# A minibinder meets elongation factor P

The target was elongation factor P, a bacterial translation factor, here from the candidate phyla and possibly represented by only part of the protein. The site was a patch of strands and adjoining loops, where hydrophobic and aromatic side chains lay beside acidic ones.

The target sequence: MASFTDQIKKDMYIKIDGSVYLVTDRRYKTQGRQGGLIIFGAKNIETGQLINQTVKAGTKFEEVETSYSEMQYLYVDGESAYFMNTSTYETIPVNLEMIGDYAQYLKEGDKYLVMFYEGKPVNLRKNSTVELKVVESVDAVKGDTANSATKIVTTETGYKVKVPLFIKQGDVLVINTETGEYSGRA

The starting binder, 63 residues long: MEEAIRELKELLEEVAALLGINVKELFEKIERELQSGSLTPKKLRRYFRILRIMRKAYEEKNQ

Backbone model:
Amino acid sequence: MASFTDQIKKDMYIKIDGSVYLVTDRRYKTQGRQGGLIIFGAKNIETGQLINQTVKAGTKFEEVETSYSEMQYLYVDGESAYFMNTSTYETIPVNLEMIGDYAQYLKEGDKYLVMFYEGKPVNLRKNSTVELKVVESVDAVKGDTANSATKIVTTETGYKVKVPLFIKQGDVLVINTETGEYSGRA
Amino acid sequence: MEEAIRELKELLEEVAALLGINVKELFEKIERELQSGSLTPKKLRRYFRILRIMRKAYEEKNQ
């Protein structure tokens, strides 16, 4: 099947000059009679190098074949997060550089979709929201709390987040994973 | 602490018997930290949690 540049979008894996990149952002620019341009950023999955590309809409590009496998998160060691295959019990590393800030939301023992390319684990499928339980609520005793409508709490993964004052220990928070911000109570 | 370390060793041996070579890297890491004396109470609780997760996964598959 032919793939065309109009189809490039965020979170797609594409091949450029023999290297695989994760598309990080994308926009379209109209040029009147000349058609459109696809302007996108991408991250090299092996090196972490960021690039920007401009291509004409409606031309061919090479899309990468990937697969996902559900695995259980165990721990972080060095530059990797380790996941266990629940059928074989084999553990595999996923590079923290590709996982990025999302690693702060990983709960030990929870299952995640690990992405593979050519038999190698390269990233996780990232959800737009996650649910994290509050394990410590620190009162805003440092300064005048009358001037603050929010406080900082610690969640079950150690991630600290700013929340409304009514949030209590034991509450389950919905967190926007792109901003890291509180989105609601579950 | 000495009792908790004994319990960890017992759980480690159980999980190793169930899962075998598939957990070798984790077992070697835990052994090194035991030998070096770098095993903090926080790390100890983390290892218990990890080993219990592994045991539960095995038990659920083989029940």
């Amino acid at each position: 099947m032919a793939s065309f540049t109009d189809q490039i979008k965020k979170d797609m894996y594409i091949k450029i000059d023999g290297s695989v990149y994760l598309v990080t952002d994308r926009r379209y620019k109209t040029q009147g009679r000349q058609g459109g341009l696809i302007i996108f950023g991408a991250k090299n999955i092996e090196t972490g190098q960021l690039i920007n590309q401009t291509v004409k809409a409606g031309t061919k590009f090479e899309e990468v074949e990937t697969s996902y496998s559900e695995m259980q998160y165990l721990y972080v060691d060095g530059e990797s997060a380790y996941f266990m295959n629940t059928s074989t019990y084999e553990t595999i590393p996923v590079n923290l550089e590709m996982i990025g800030d999302y690693a702060q939301y990983l709960k030990e023992g929870d299952k995640y979709l690990v992405m593979f390319y050519e038999g190698k684990p390269v990233n996780l499928r990232k959800n737009s929201t996650v649910e994290l339980k509050v394990v410590e609520s620190v009162d805003a005793v440092k300064g005048d709390t009358a001037n603050s409508a929010t406080k900082i709490v610690t969640t079950e993964t150690g991630y600290k987040v700013k929340v409304p004052l009514f949030i209590k220990q034991g509450d389950v928070l919905v967190i926007n994973t792109e901003t890291g911000e509180y989105s609601g109570r579950a | 602490m000495e009792e908790a370390i004994r319990e960890l060793k017992e759980l480690l041996e159980e999980v190793a018997a169930l899962l075998g070579i598939n957990v070798k890297e984790l077992f070697e890491k835990i052994e090194r930290e035991l030998q070096s004396g770098s095993l903090t109470p926080k790390k100890l609780r983390r290892y218990f949690r990890i080993l219990r997760i592994m045991r539960k996964a095995y038990e659920e598959k083989n029940q």

All structures and binding outcomes here were predicted from models, and none was measured.

At the start, the binder's third helix lay across target Leu74, Tyr75 and Met84 and formed salt bridges with target Glu108. Its second helix reached target Asp77, and all three helices met target Tyr89. Each variant made swaps in the parent sequence, meaning the best binder up to that point.

## Around target Tyr89 and Glu108

The first variant changed leucine 19 to isoleucine and arginine 49 to glutamine. Leu19, in the first helix, had rested on target Tyr89, while Arg49, in the third, had paired with target Glu108. The swaps were predicted to be tolerated, and the parent sequence stayed. Ile19 still met Tyr89, but Gln49 only grazed Glu108. Contacts shifted elsewhere, with binder Arg46 replacing binder Lys29 in a salt bridge to target Asp77, so gains may have offset losses.

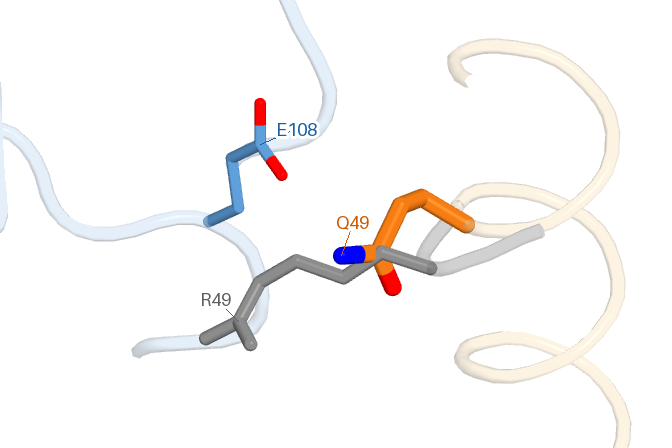
Arginine 49 to glutamine beside target Glu108, with the old side chain gray, the new one orange and the target blue. These views use one predicted model apiece and draw its polar contacts as dashes; the text counts only contacts that most of the models share.

Next came methionine 54 to isoleucine and tyrosine 58 to leucine, both in the third helix. Met54 had lain against target Leu74 and Met84, and Tyr58 against target Tyr89. Computed binding went down. The binder could not be placed reliably, so any explanation was tentative, but leucine may have been a poor substitute for an aromatic ring against Tyr89.

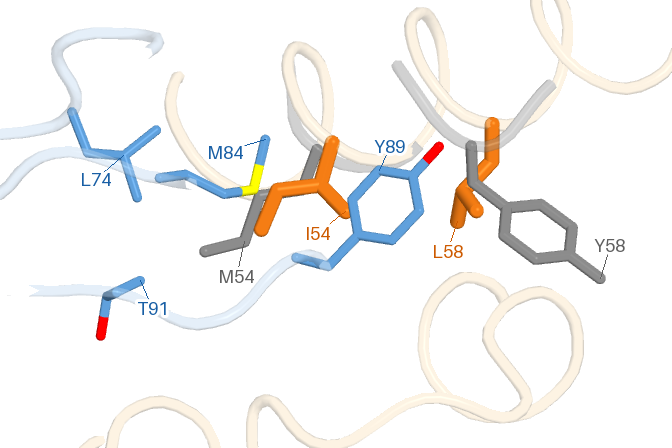
Methionine 54 to isoleucine and tyrosine 58 to leucine, with target Leu74, Met84 and Tyr89.

## The strand carrying target Tyr75 and Asp77

Another variant in the third helix changed isoleucine 50 to proline and isoleucine 53 to threonine. Ile50 had touched target Tyr75, and Ile53 target Glu108 and Gly109. This variant was predicted to bind more weakly. No dependable pose emerged. Proline lacks the backbone hydrogen that a helix needs and threonine offers less hydrophobic surface, so either could have contributed.

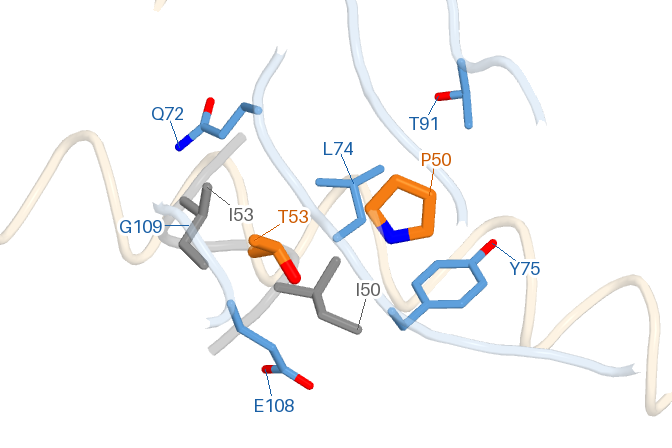
Isoleucine 50 to proline and isoleucine 53 to threonine, near target Leu74, Tyr75, Glu108 and Gly109.

In the same helix, arginine 46 to lysine was paired with isoleucine 50 to alanine. Arg46 had formed a salt bridge with target Glu108, and Ile50 had leaned on target Tyr75. Predicted affinity rose sharply, and this became the parent sequence.

Lys46 lay along target Tyr75, hydrogen-bonded to the backbone of target Val76 and paired with target Asp77. That suited lysine, whose hydrocarbon stem can cover a ring while its charged tip reaches oxygen atoms. Ala50 still touched Tyr75, and binder Ile53 gained target Leu74, although binder Asn22 lost its contacts. The smaller residue at 50 may have let the helix settle against the strand, but neither swap was tested alone.

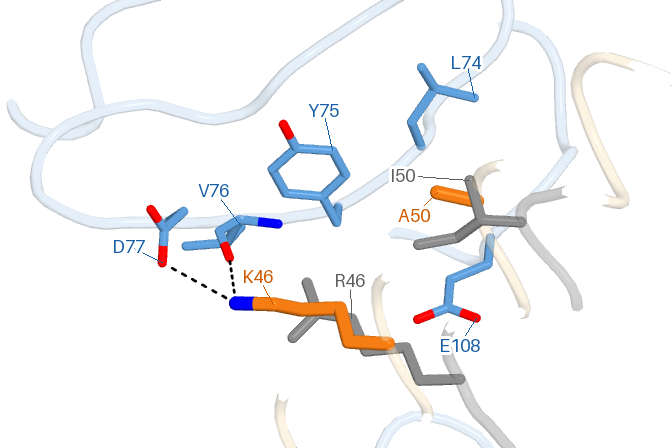
Arginine 46 to lysine and isoleucine 50 to alanine, with target Tyr75, Val76, Asp77 and Glu108.

The following variant combined leucine 19 to glutamine, leucine 26 to isoleucine, lysine 46 to arginine and alanine 50 to serine. Leu19 had contacted target Tyr89, and Lys46 the target stretch from Tyr75 to Asp77. Ala50 had sat on target Tyr75, which Leu26 brushed from the second helix. Computed binding dropped steeply. Arg46 reproduced the lysine's contacts, whereas Gln19 and Ile26 had no lasting partner and Ser50 only skimmed target Leu74 and Tyr75. Lost hydrophobic packing therefore seemed a likelier cause than the arginine.

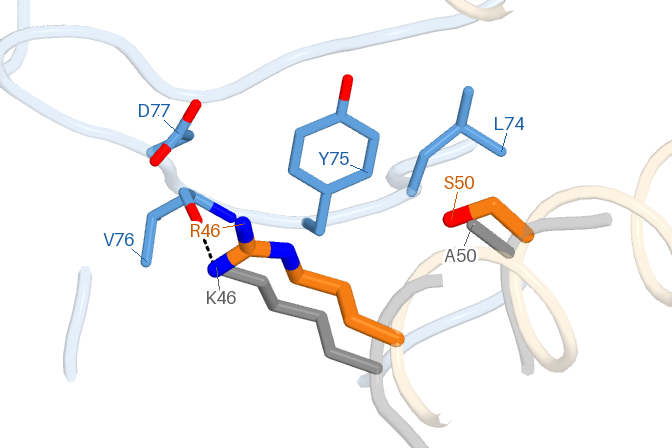
Lysine 46 to arginine and alanine 50 to serine, along target Leu74, Tyr75, Val76 and Asp77.

Then came glutamate 33 to aspartate and alanine 50 to glutamate. Glu33, in the second helix, had sat near the like charge of target Asp77, and Ala50 against target Tyr75. The pair was predicted to be severely damaging. The model gave no trustworthy arrangement, though a longer, charged side chain at 50 plausibly fitted badly against the ring.

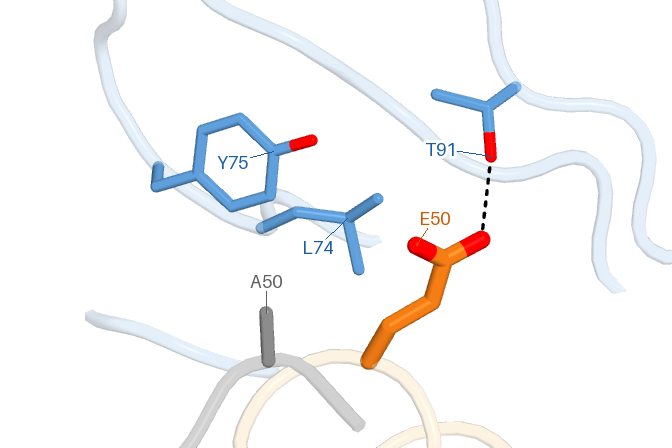
Alanine 50 to glutamate, with target Leu74, Tyr75 and Thr91.

Lysine 46 to histidine was tried with asparagine 62 to glycine. Lys46 had engaged target Tyr75, Val76 and Asp77, while Asn62, near the binder's end, had scarcely reached target Tyr89. Predicted affinity fell a long way. The pose was uncertain, but histidine, shorter and mostly uncharged, probably could not replace the salt bridge. Glycine may also have loosened the helix end.

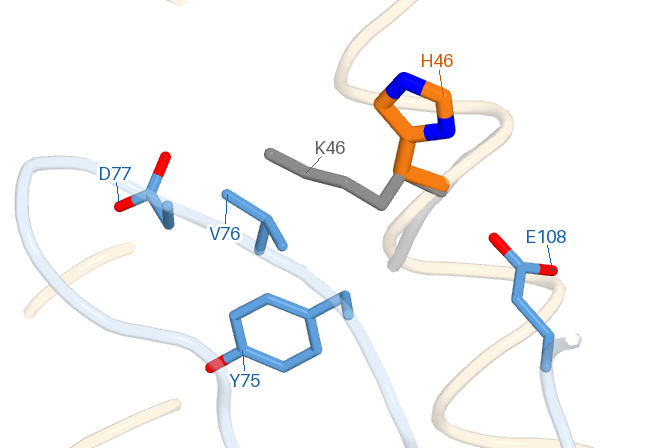
Lysine 46 to histidine, with the variant laid onto the earlier design's pose, near target Tyr75, Val76, Asp77 and Glu108.

Another variant changed leucine 19 to histidine and alanine 50 to leucine, at positions that had touched target Tyr89 and Tyr75, respectively. It was predicted to bind far more weakly. There was no reliable complex to inspect. Crowding by Leu50 would have fitted the idea that this position had little room, although the more polar His19 could have shared the blame.

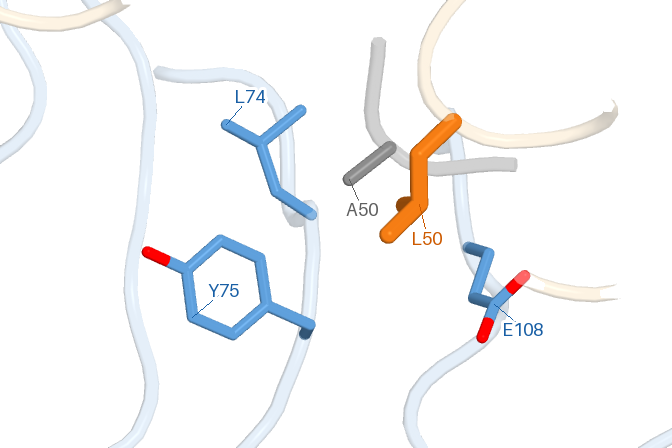
Alanine 50 to leucine, with target Leu74, Tyr75 and Glu108.

## The target surface from Met84 to Tyr89

Leucine 19 to phenylalanine came with tyrosine 58 to tryptophan. Both old residues had packed against target Tyr89. Computed binding declined. Yet both new rings kept that contact, Phe19 also reached target Met84, and binder Asn22 and Asn62 regained hydrogen bonds to the target. The contacts did not explain the loss.

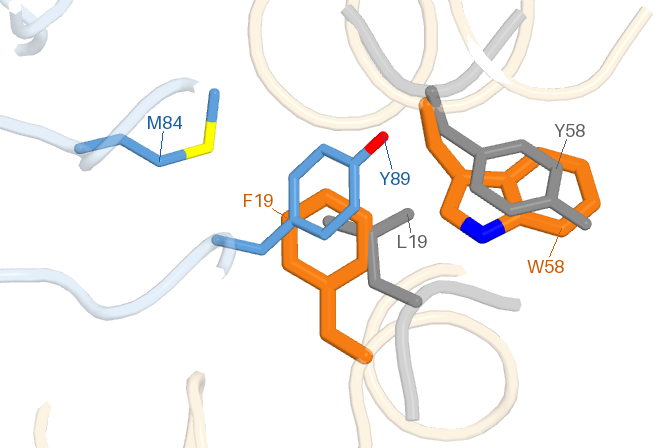
Leucine 19 to phenylalanine and tyrosine 58 to tryptophan, beside target Met84 and Tyr89.

The next swaps were isoleucine 21 to aspartate, arginine 49 to serine, isoleucine 53 to valine and alanine 57 to lysine. Ile21, in the second helix, had touched target Tyr89. Arg49 had paired with target Glu108, Ile53 had covered target Leu74, Glu108 and Gly109, and Ala57 had grazed target Gln72, Met84 and Tyr89. Together the swaps were predicted to be highly damaging. No convincing pose remained. Reduced hydrophobic packing, a missing salt bridge and crowding by lysine were all possible causes.

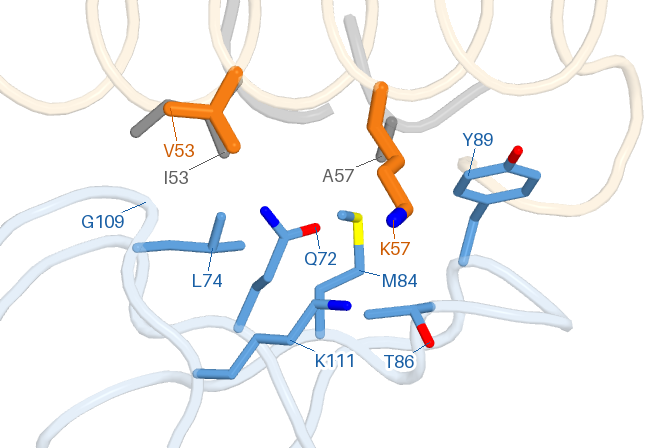
Isoleucine 53 to valine and alanine 57 to lysine, among target Gln72, Leu74, Met84, Tyr89 and Gly109.

A further variant changed asparagine 22 to proline, phenylalanine 48 to methionine, alanine 57 to threonine and lysine 61 to asparagine. Asn22 and Phe48 had lacked stable target contacts. In the third helix, Ala57 had lightly touched target Gln72, Met84 and Tyr89, and Lys61 had hydrogen-bonded to the backbone of target Ser87. The variant was predicted to bind more tightly and became the parent sequence.

Pro22 now rested on target Tyr89 and Glu90, while Met48 stayed out of contact. Thr57 hydrogen-bonded to target Gln72 and nestled against target Met84 and Thr86. Asn61 hydrogen-bonded to target Tyr89 and the Thr86 backbone. Binder Ile53 also gained target Gln72, while binder Ala50 lost its packing on target Tyr75. Short polar side chains seemed to suit this partly polar edge, though no single swap could take the credit.

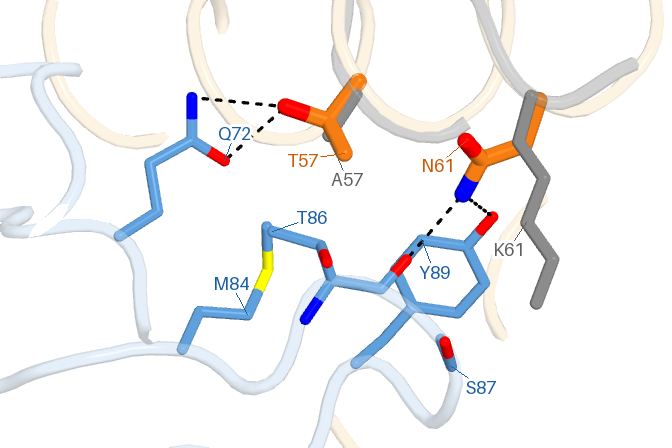
Alanine 57 to threonine and lysine 61 to asparagine, with target Gln72, Met84, Thr86, Ser87 and Tyr89.

## The binder's contact face and its surroundings

Alanine 17 to serine, in the first helix, was paired with phenylalanine 27 to tyrosine, in the second. Neither old residue had held a contact with the target. Computed binding went up, and both swaps entered the parent sequence. The new residues had no steady target partners either, so contacts left the gain unexplained. An effect on the binder's own fold was one possibility.

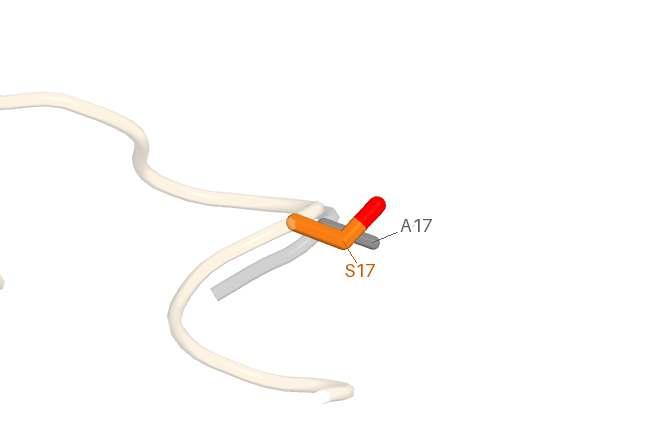
Alanine 17 to serine, with no target residue close enough to draw.

Leucine 18 to methionine and valine 23 to isoleucine involved the same two helices, again at positions without lasting target contacts. Predicted affinity was essentially unchanged, and the parent sequence was kept. Both new residues stayed off the target, perhaps explaining the indifference. Binder Glu33 no longer sat near target Asp77, with no evident benefit.

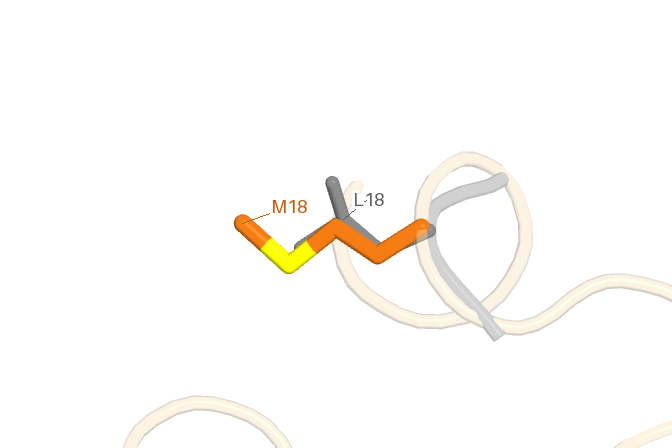
Leucine 18 to methionine, with no target residue in drawing range.

Serine 36 to glutamate, in the second helix, came with glutamate 59 to leucine, in the third. Neither position had consistently touched the target. Computed binding held about level, so the swaps were not carried forward. The new side chains found no partners, and an added hydrogen bond from binder Asn62 to target Tyr89 apparently counted for little.

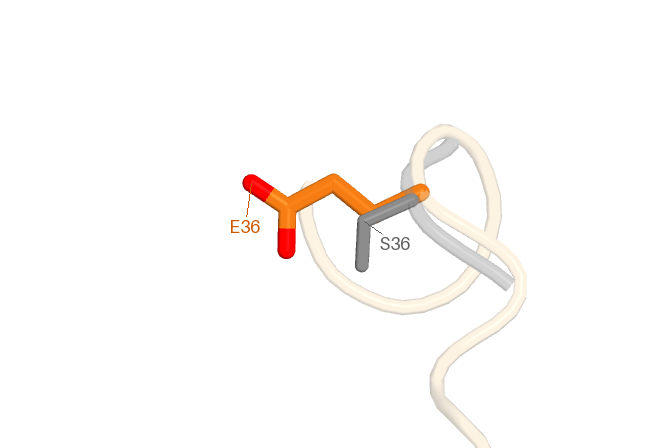
Serine 36 to glutamate, with no target residue near enough to show.

Another variant combined glutamate 2 to threonine, leucine 19 to valine, glutamate 33 to arginine and methionine 54 to isoleucine. Glu2, in the first helix, had made no steady target contact. Leu19 had met target Tyr89, Glu33 had neighbored target Asp77, and Met54 had covered target Leu74 and Met84. The set was predicted to be tolerated, leaving the parent sequence in place.

Thr2 stayed off the target, and Val19 and Ile54 preserved the packing. Arg33 formed a salt bridge with target Asp77, and binder Lys29 and Tyr47 gained hydrogen bonds to target Tyr75 and Asp77, respectively. The contacts did not reveal why no gain followed. Tolerance of Ile54 here hinted that the swap at 58 had caused the earlier loss with Ile54 and Leu58, although the backgrounds differed.

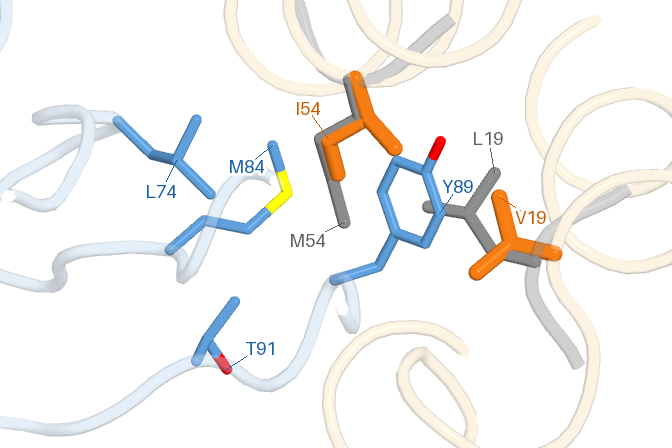
Methionine 54 to isoleucine and leucine 19 to valine, with target Leu74, Met84 and Tyr89.

## The whole interface

The best design was the variant that added Ser17 and Tyr27, having inherited Pro22, Lys46, Met48, Ala50, Thr57 and Asn61. It was predicted to bind far more tightly than the starting binder, and its interface was modeled with confidence.

Its sequence: MEEAIRELKELLEEVASLLGIPVKELYEKIERELQSGSLTPKKLRKYMRALRIMRKTYEENNQ

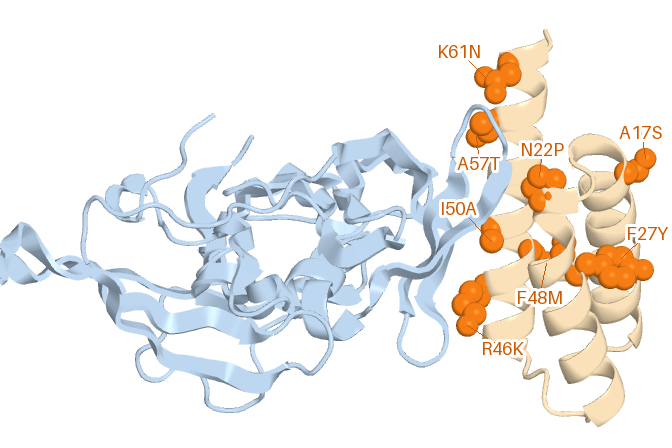
The final complex, with the target pale blue, the binder pale orange and side chains that differ from the start as orange spheres.

The predictions favored an interface carried mainly by the binder's third helix. Its preferred pairing was a long, positive side chain at 46, reaching across target Tyr75 to Asp77, with a small alanine at 50. Binder Lys29 and Arg49 supplied further positive charge for target Asp77 and Glu108. Hydrophobic residues at binder 26, 53 and 54 covered target Tyr75, Leu74 and Met84. Around target Tyr89, the favored combination was an aliphatic residue at 19, proline at 22 and tyrosine at 58, with short hydrogen-bonding side chains at 57 and 61 toward target Gln72 and Thr86.

The predictions argued against proline, polar or bulky residues at binder 50, polar or aromatic residues at 19, histidine at 46, smaller residues at 53, lysine at 57 and replacement of Tyr58. Because every variant combined swaps, these warnings applied most firmly to the combinations tried.